A phenylalanine set in a loop marks this site on a bacterial acyl-CoA thioesterase. The surface around it takes in a stretch of strands, a helix bearing arginines and a glutamate, and a patch where small residues lie among aromatic and polar ones.

The target sequence is: MASEKQRETRRAEPLETFEVVFPQDLNPMHTMFGGAVVALMDKAAGIVVSRWARRPAVTASIDAIQFLTPLRQGQMVQISAHVVYVGKSSCMARVQVWGNDISSGDRHFCCEGYFTMVTMDANFRPVGLPLIPVESDEEKTQWEYARQIKQAMLERRDRARRMEEE

The starting design, a 76-residue minibinder, is: GMTYEEALEEYLRTLERFIYRLSLYLDADALADDDDDDDDDDSRERREEAERLREEAMEAFRRYARARAAFQAFSS

Backbone model:
Amino acid sequence: MASEKQRETRRAEPLETFEVVFPQDLNPMHTMFGGAVVALMDKAAGIVVSRWARRPAVTASIDAIQFLTPLRQGQMVQISAHVVYVGKSSCMARVQVWGNDISSGDRHFCCEGYFTMVTMDANFRPVGLPLIPVESDEEKTQWEYARQIKQAMLERRDRARRMEEE
Amino acid sequence: GMTYEEALEEYLRTLERFIYRLSLYLDADALADDDDDDDDDDSRERREEAERLREEAMEAFRRYARARAAFQAFSS
């Protein structure tokens, strides 16, 4: 290209939502299905990215999910989503989940995951993203961690393709 | 009908397939953009392949969107 376009820098406001655990959400062990938790996380990732980018966003990868504590009936699910890394054509949202125990007032960390998101135009073609400001030490640390997760994801994807071709 | 667990499994299955098809499309789209010679036969084939993969990713997205909607009807 003859010149490089300057990308807008726009602060991505974090998203915080609360959801209700319904009896149908529970597996036979009386905890919320792990897949249902992922579904809530995916929804939050889509919202935080599409609102910031002003474009529809789709999930290109879900990485680094670790379930530490189950969610049980009687708890409210608290979900936090932050845009933490922006590449050339994709970004990454960190999504964290807590169970809030209304009866005791305690909050327990359930899990977190990293969602690679791509924004699309009406013809299903990727569109460019704004940048986010990265200024504090915490933001820089989170950026670098997310970058490492992206590199691990790319290597895993390339390996999976080689195995499928065999 | 479909149970909650069946709808969740179908949603996750279609999401996984969509992510895979999307990755193929995006890689092919990037290769088509890197071509310095837009008029040769190899460049046209790369663009045509990217278009085929885009169509496949769109179909996978539609299946995923339907399964997501069906699952969300149980949860919300």

All structures and outcomes here come from comparing computed models, not from measurement. The loop phenylalanine is the target's F124, met by F18 from the binder's first helix and by M58 and F61 from its second. The first helix also runs past the target's F33, across its strand residues T59 to I62, and on to its R157 and R161. Each variant is made from, and compared with, the best design so far, called the baseline.

The swaps F18M and D27L bring a steep decline in predicted affinity from the baseline. In the first helix, binder F18 rests against the target's V58 and F124, whereas methionine lies against target T59, and binder A57 comes to meet F124. Binder D27 forms salt bridges with the target's R157 and R161; leucine only leans on R161. Losing either the aromatic packing or the charge pairing could account for the decline.

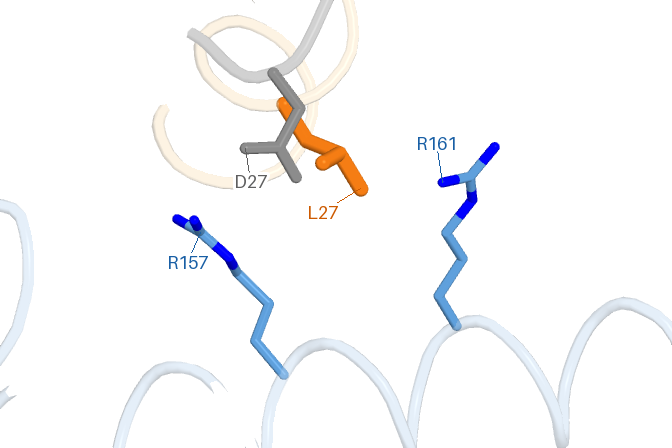
Binder swap D27L beside target R157 and R161, with the old side chain in gray, the new one in orange and target residues in blue. Dashes in these pictures mark polar contacts in a single prediction; the description keeps to bonds found in a majority of the models.

The Y11M, L12N and F74S variant is predicted to bind far worse. In the baseline, binder Y11 covers target A39 and hydrogen-bonds to D42, binder L12 sits over target G35, and binder F74 makes a backbone hydrogen bond with target Q24. The variant cannot be placed reliably on the target, so its contacts are unknown. All three swaps remove nonpolar bulk, which may matter on the target or within the binder's fold.

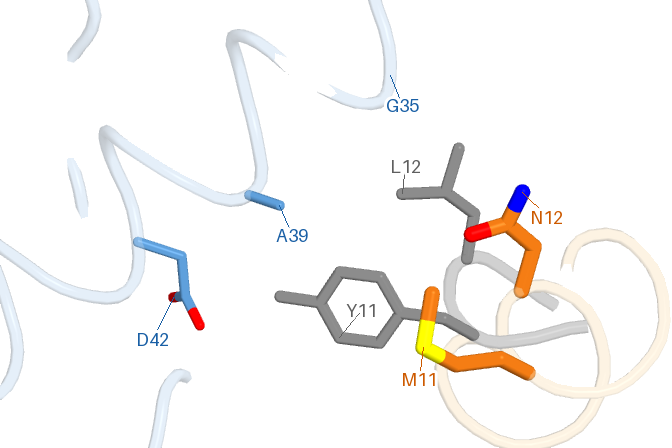
Binder swaps Y11M and L12N, with target G35, A39 and D42.

With S23D and M58L, the binder is expected to hold the target about as firmly. Binder S23 touches the target's R157 and hydrogen-bonds to its R161; aspartate gives up that hydrogen bonding for salt bridges to both, apparently an even trade. At binder position 58, leucine meets target F124 as methionine does. Neither swap is kept.

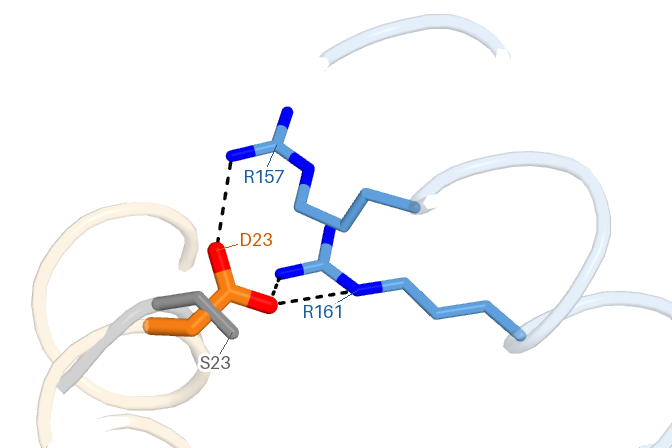
Binder swap S23D, with target R157 and R161.

For Y25K, R54M and F74Y, the computed verdict is strongly detrimental. Binder Y25 ordinarily hydrogen-bonds to the backbone of target F124 and lies against P126, while binder R54 bonds to the backbone of target N123 and lies along R125. No dependable complex emerges for the variant. A lost grip on this loop is a reasonable inference, although the swap at binder 74, beside target Q24, may contribute.

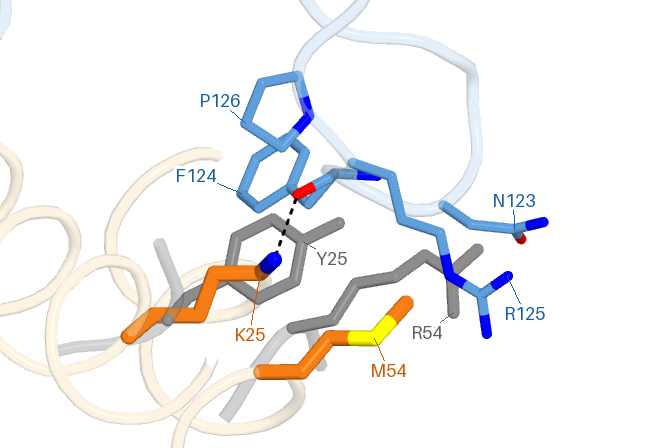
Binder swaps Y25K and R54M, with target N123, F124, R125 and P126.

With D27N and F71L in place, the modelled binder binds worse. Asparagine has nearly the shape of binder D27 but no charge, and the salt bridges to target R157 and R161 fade to glancing contact. Binder position 71, in the second helix, only grazes target A39 after the swap, and A36 and A39 before it. The missing charge is therefore the likelier cause.

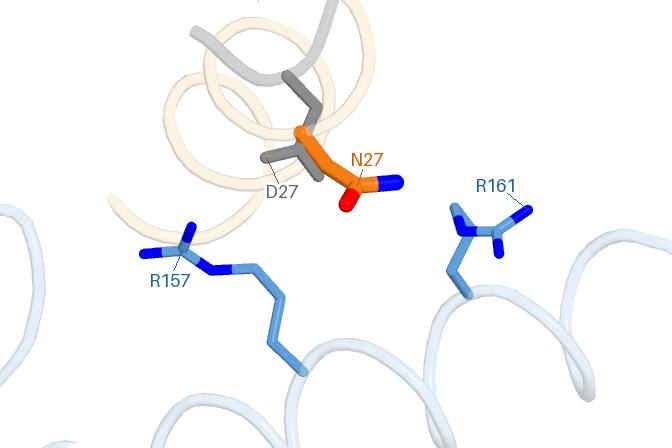
Binder swap D27N, with target R157 and R161.

Predicted affinity for Y25F, R54I and S75A falls far below the baseline. The binder's new F25 and I54 still lie against the target's loop, and binder D29 gains a salt bridge to target R125, but the hydrogen bonds to the loop backbone are gone. Binder position 75 is marginal as either serine or alanine. The result suggests that nonpolar contact is a poor substitute for bonding to this backbone.

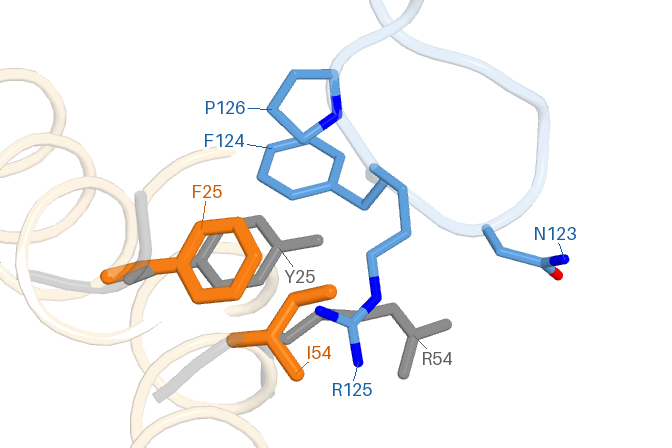
Binder swaps R54I and Y25F, with target N123, F124, R125 and P126.

The L24Y and F71L variant is predicted to bind better, and it becomes the baseline. Tyrosine at binder 24 keeps leucine's contact with target R161 and adds a hydrogen bond to target E164, while binder D29 settles against target P126. Tyrosine suits such a spot because its ring can lie along an arginine as its hydroxyl reaches a carboxylate. Binder L71 only brushes target A39, so the contacts point to Y24, though neither swap is tested alone.

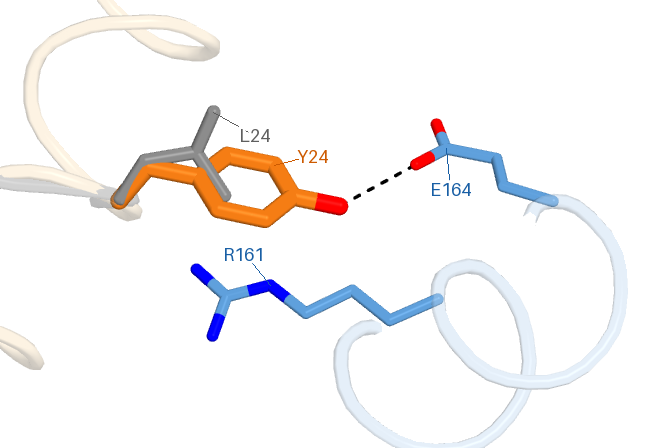
Binder swap L24Y, with target R161 and E164.

With R54E and F61L, the binder is expected to hold the target much less firmly. Binder R54 lies close to the like charge of target R125, yet glutamate forms no salt bridge there and scarcely reaches the target's N123 and F124. Binder L61 keeps target F124 but loses V58. Although binder A57 gains contact with F124, the binder's Y25 and D29 leave target P126 and its E51 loses a salt bridge to target R125. The hold on the whole loop appears to loosen.

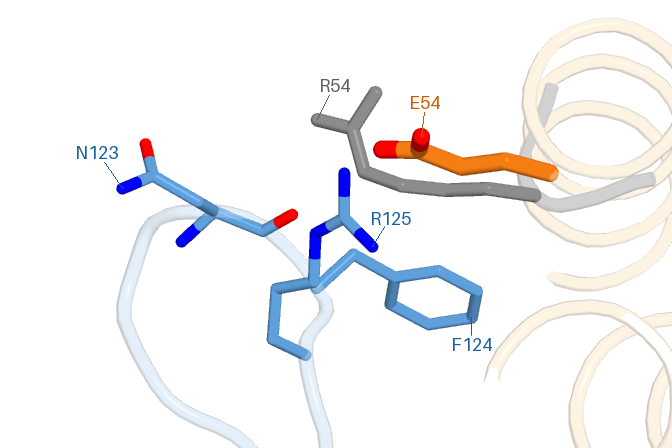
Binder swap R54E, with target N123, F124 and R125.

The combination of I19R, E51L and F61V is computed to be severely detrimental. In the baseline, binder I19 lies across the target strand from T59 to I62, binder E51 pairs with target R125, and binder F61 spans target V58 and F124. The variant has no trustworthy placement. A long charged side chain on the strand, a deleted ion pair and a missing ring could each be responsible.

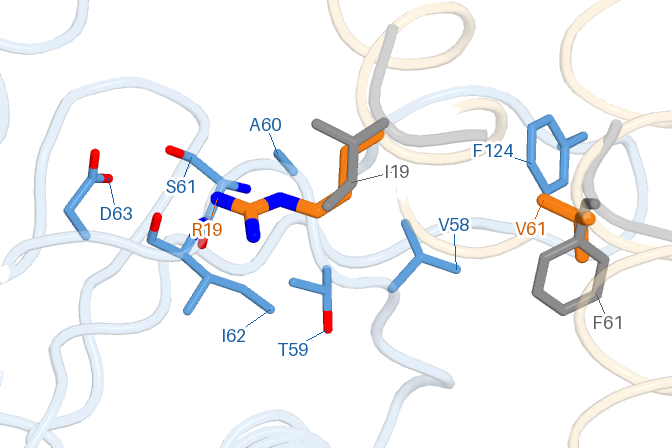
Binder swaps I19R and F61V laid onto the earlier design's pose, with target V58 through D63 and F124.

Once Y24K and F61L are in place, predicted binding is worse. Binder K24 forms a salt bridge to target E164 but gives up tyrosine's contact with target R161, which also loses its bonds to binder S23 and D27, perhaps through repulsion by the lysine. Binder L61 again falls short of target V58, while binder L22 gains contact with target F124. The cost cannot be divided between the swaps.

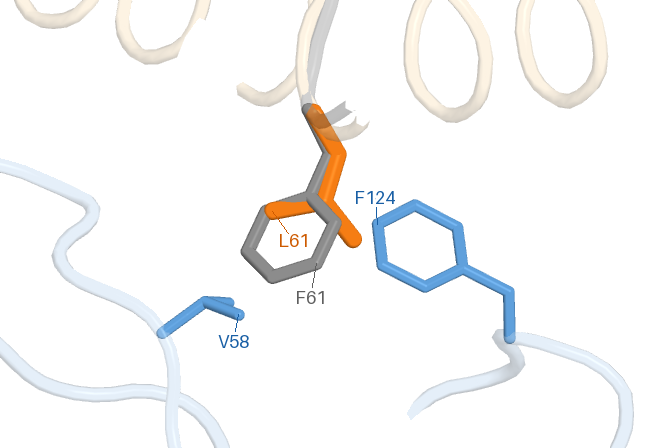
Binder swap F61L, with target V58 and F124.

L22Y, R54Y and S76E together cause a large drop in modelled affinity. Binder L22 normally sits on target A60, and binder R54 bonds to the backbone of target N123; the binder's terminal S76 has no lasting contact. The variant's position on the target is too uncertain to read. Crowding at binder 22 and the loss of the arginine's hydrogen bond are both possible explanations.

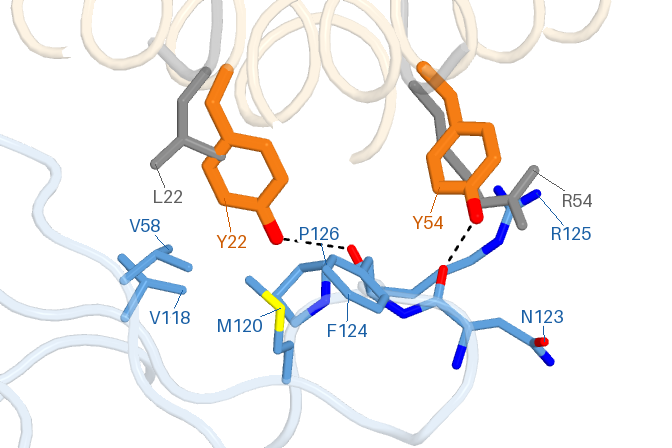
Binder swaps L22Y and R54Y, with target V58, V118, M120 and N123 through P126.

The L8A, L22W and L26M variant binds far worse in the prediction. Tryptophan at binder 22 extends from target A60 to V118, M120, F124 and P126. However, binder A8 retains G35 but loses F33 and A36 on the target, and binder M26 loses target V118. Hydrogen bonds from binder Y4 to target D25 and from binder Y20 to target E164 also disappear. New packing, including some on target A36 and V38, does not seem to repay these losses.

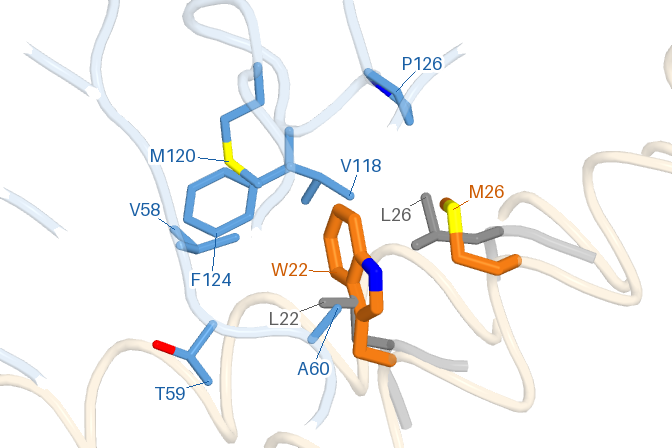
Binder swaps L22W and L26M, with target V58, T59, A60, V118, M120, F124 and P126.

With I19M, Q72E and S75H, the binder is expected to hold the target more firmly, and all three swaps join the baseline. Binder M19 covers the same target strand, T59 to I62, as isoleucine. Binder E72 comes just within reach of target K43, where glutamine has no regular partner. The clearest change is at binder 75: serine only skims target Q24, whereas histidine rests on target F22 and hydrogen-bonds to Q24 and D25. A polar ring plausibly suits this mixed patch, although its share of the gain is not isolated.

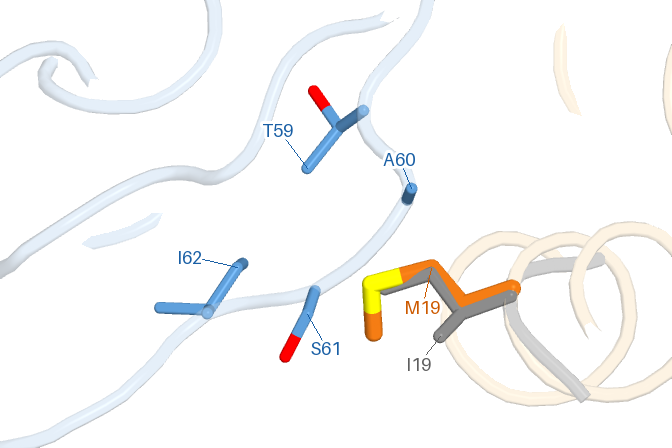
Binder swap I19M, with target T59, A60, S61 and I62.

The computed verdict on Y4F, E5K and M58L is inconsequential, and the baseline stands. Without its hydroxyl, binder residue 4 loses the hydrogen bond to target D25, but the ring stays against the target's Q24, D25 and F33 and adds A36. Binder K5 still touches target F33, and binder L58 still meets target F124. Preserved packing may be why so little changes.

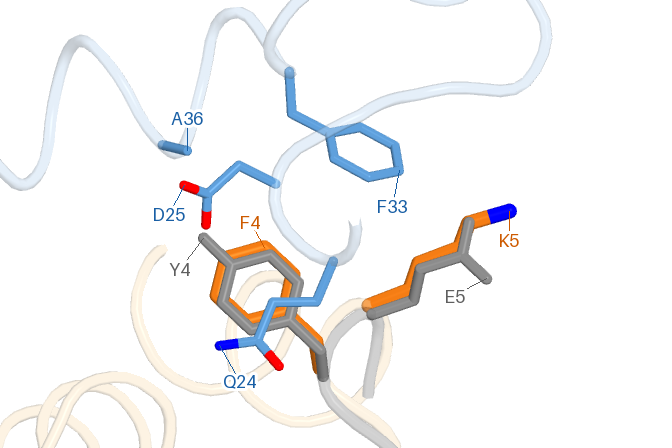
Binder swaps Y4F and E5K, with target Q24, D25, F33 and A36.

Carrying E5K, R17E and M58L, the modelled binder binds about the same, and the swaps are not retained. Here binder K5 has no consistent contact with the target, which suggests that the touch of binder E5 on target F33 matters little. Binder position 17 has no stable target partner with either charge, and leucine again stands in for methionine against target F124.

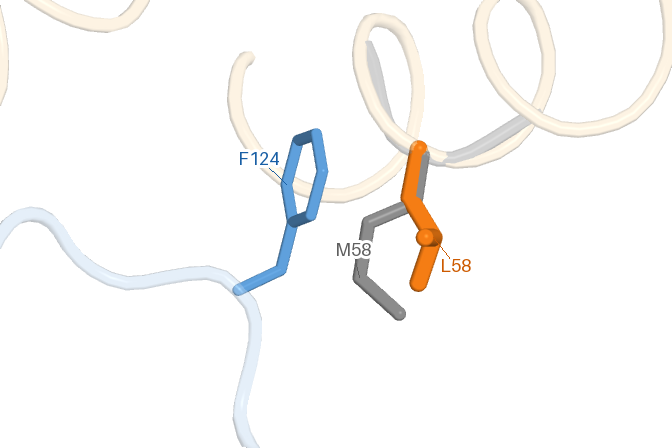
Binder swap M58L, with target F124.

Y4F with M58L makes no real departure from the baseline in predicted affinity, and is also set aside. Binder F4 again trades the hydrogen bond to target D25 for contact with target A36, and binder L58 keeps target F124. Because this pair fares alike with and without E5K, the charge at binder 5 appears unimportant.

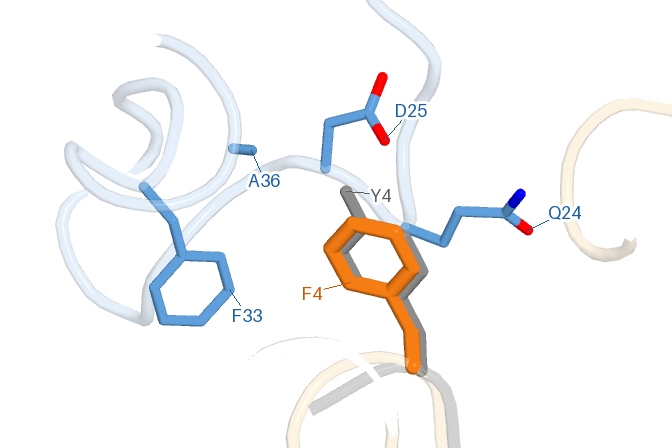
Binder swap Y4F, with target Q24, D25, F33 and A36.

The Y4F and D29H variant is predicted to bind far worse. In the baseline, binder Y4 bonds to target D25 and binder D29 rests against target P126; the variant yields no credible arrangement of the two chains. Since Y4F is tolerated alongside M58L, suspicion falls on D29H, but the aspartate's modest contact does not explain so large a loss.

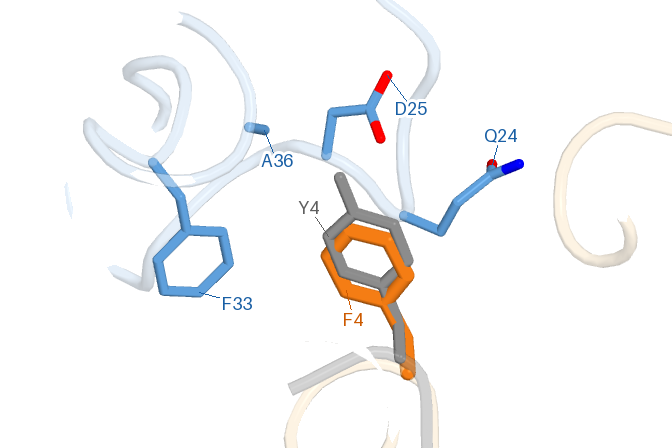
Binder swap Y4F, shown beside target Q24, D25, F33 and A36.

The best design overall carries I19M, L24Y, F71L, Q72E and S75H. It is predicted to bind better than the starting design, and its interface is modelled with confidence.

Its sequence is: GMTYEEALEEYLRTLERFMYRLSYYLDADALADDDDDDDDDDSRERREEAERLREEAMEAFRRYARARAALEAFHS

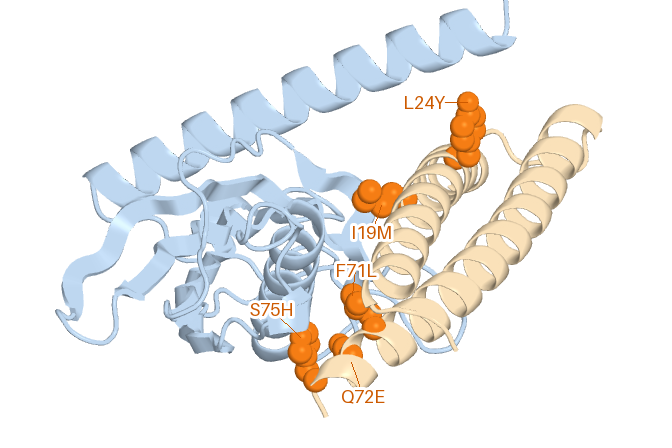
The whole final complex, with the target in pale blue, the binder in pale orange and the side chains that differ from the start as orange spheres.

The predictions favor a binder that meets the target's F124 loop with both nonpolar surface and hydrogen bonds. This means phenylalanines at binder 18 and 61 spanning target V58 and F124, methionine or leucine at binder 58, and binder Y25 and R54 bonding to the loop backbone, with binder E51 opposite target R125. At the target's R157, R161 and E164, they favor an acid at binder 27, serine or aspartate at 23, and tyrosines at 20 and 24.

Along the target's strands, the preferred binder side chains are aliphatic: methionine or isoleucine at 19 and leucines at 22 and 26. Over the patch around target F33 and G35, the favored binder has an aromatic ring at 4 and leucines at 8 and 12. Its Y11 and Y64 bond to target D42, and its H75 meets target F22, Q24 and D25.

The binder changes to avoid are neutralizing D27, replacing Y25 or R54, shrinking F61 or L8, and introducing a large aromatic at 22, arginine at 19, lysine at 24 or histidine at 29. Each appears only alongside other swaps, so these cautions are inferences from how the combinations fare in the predictions.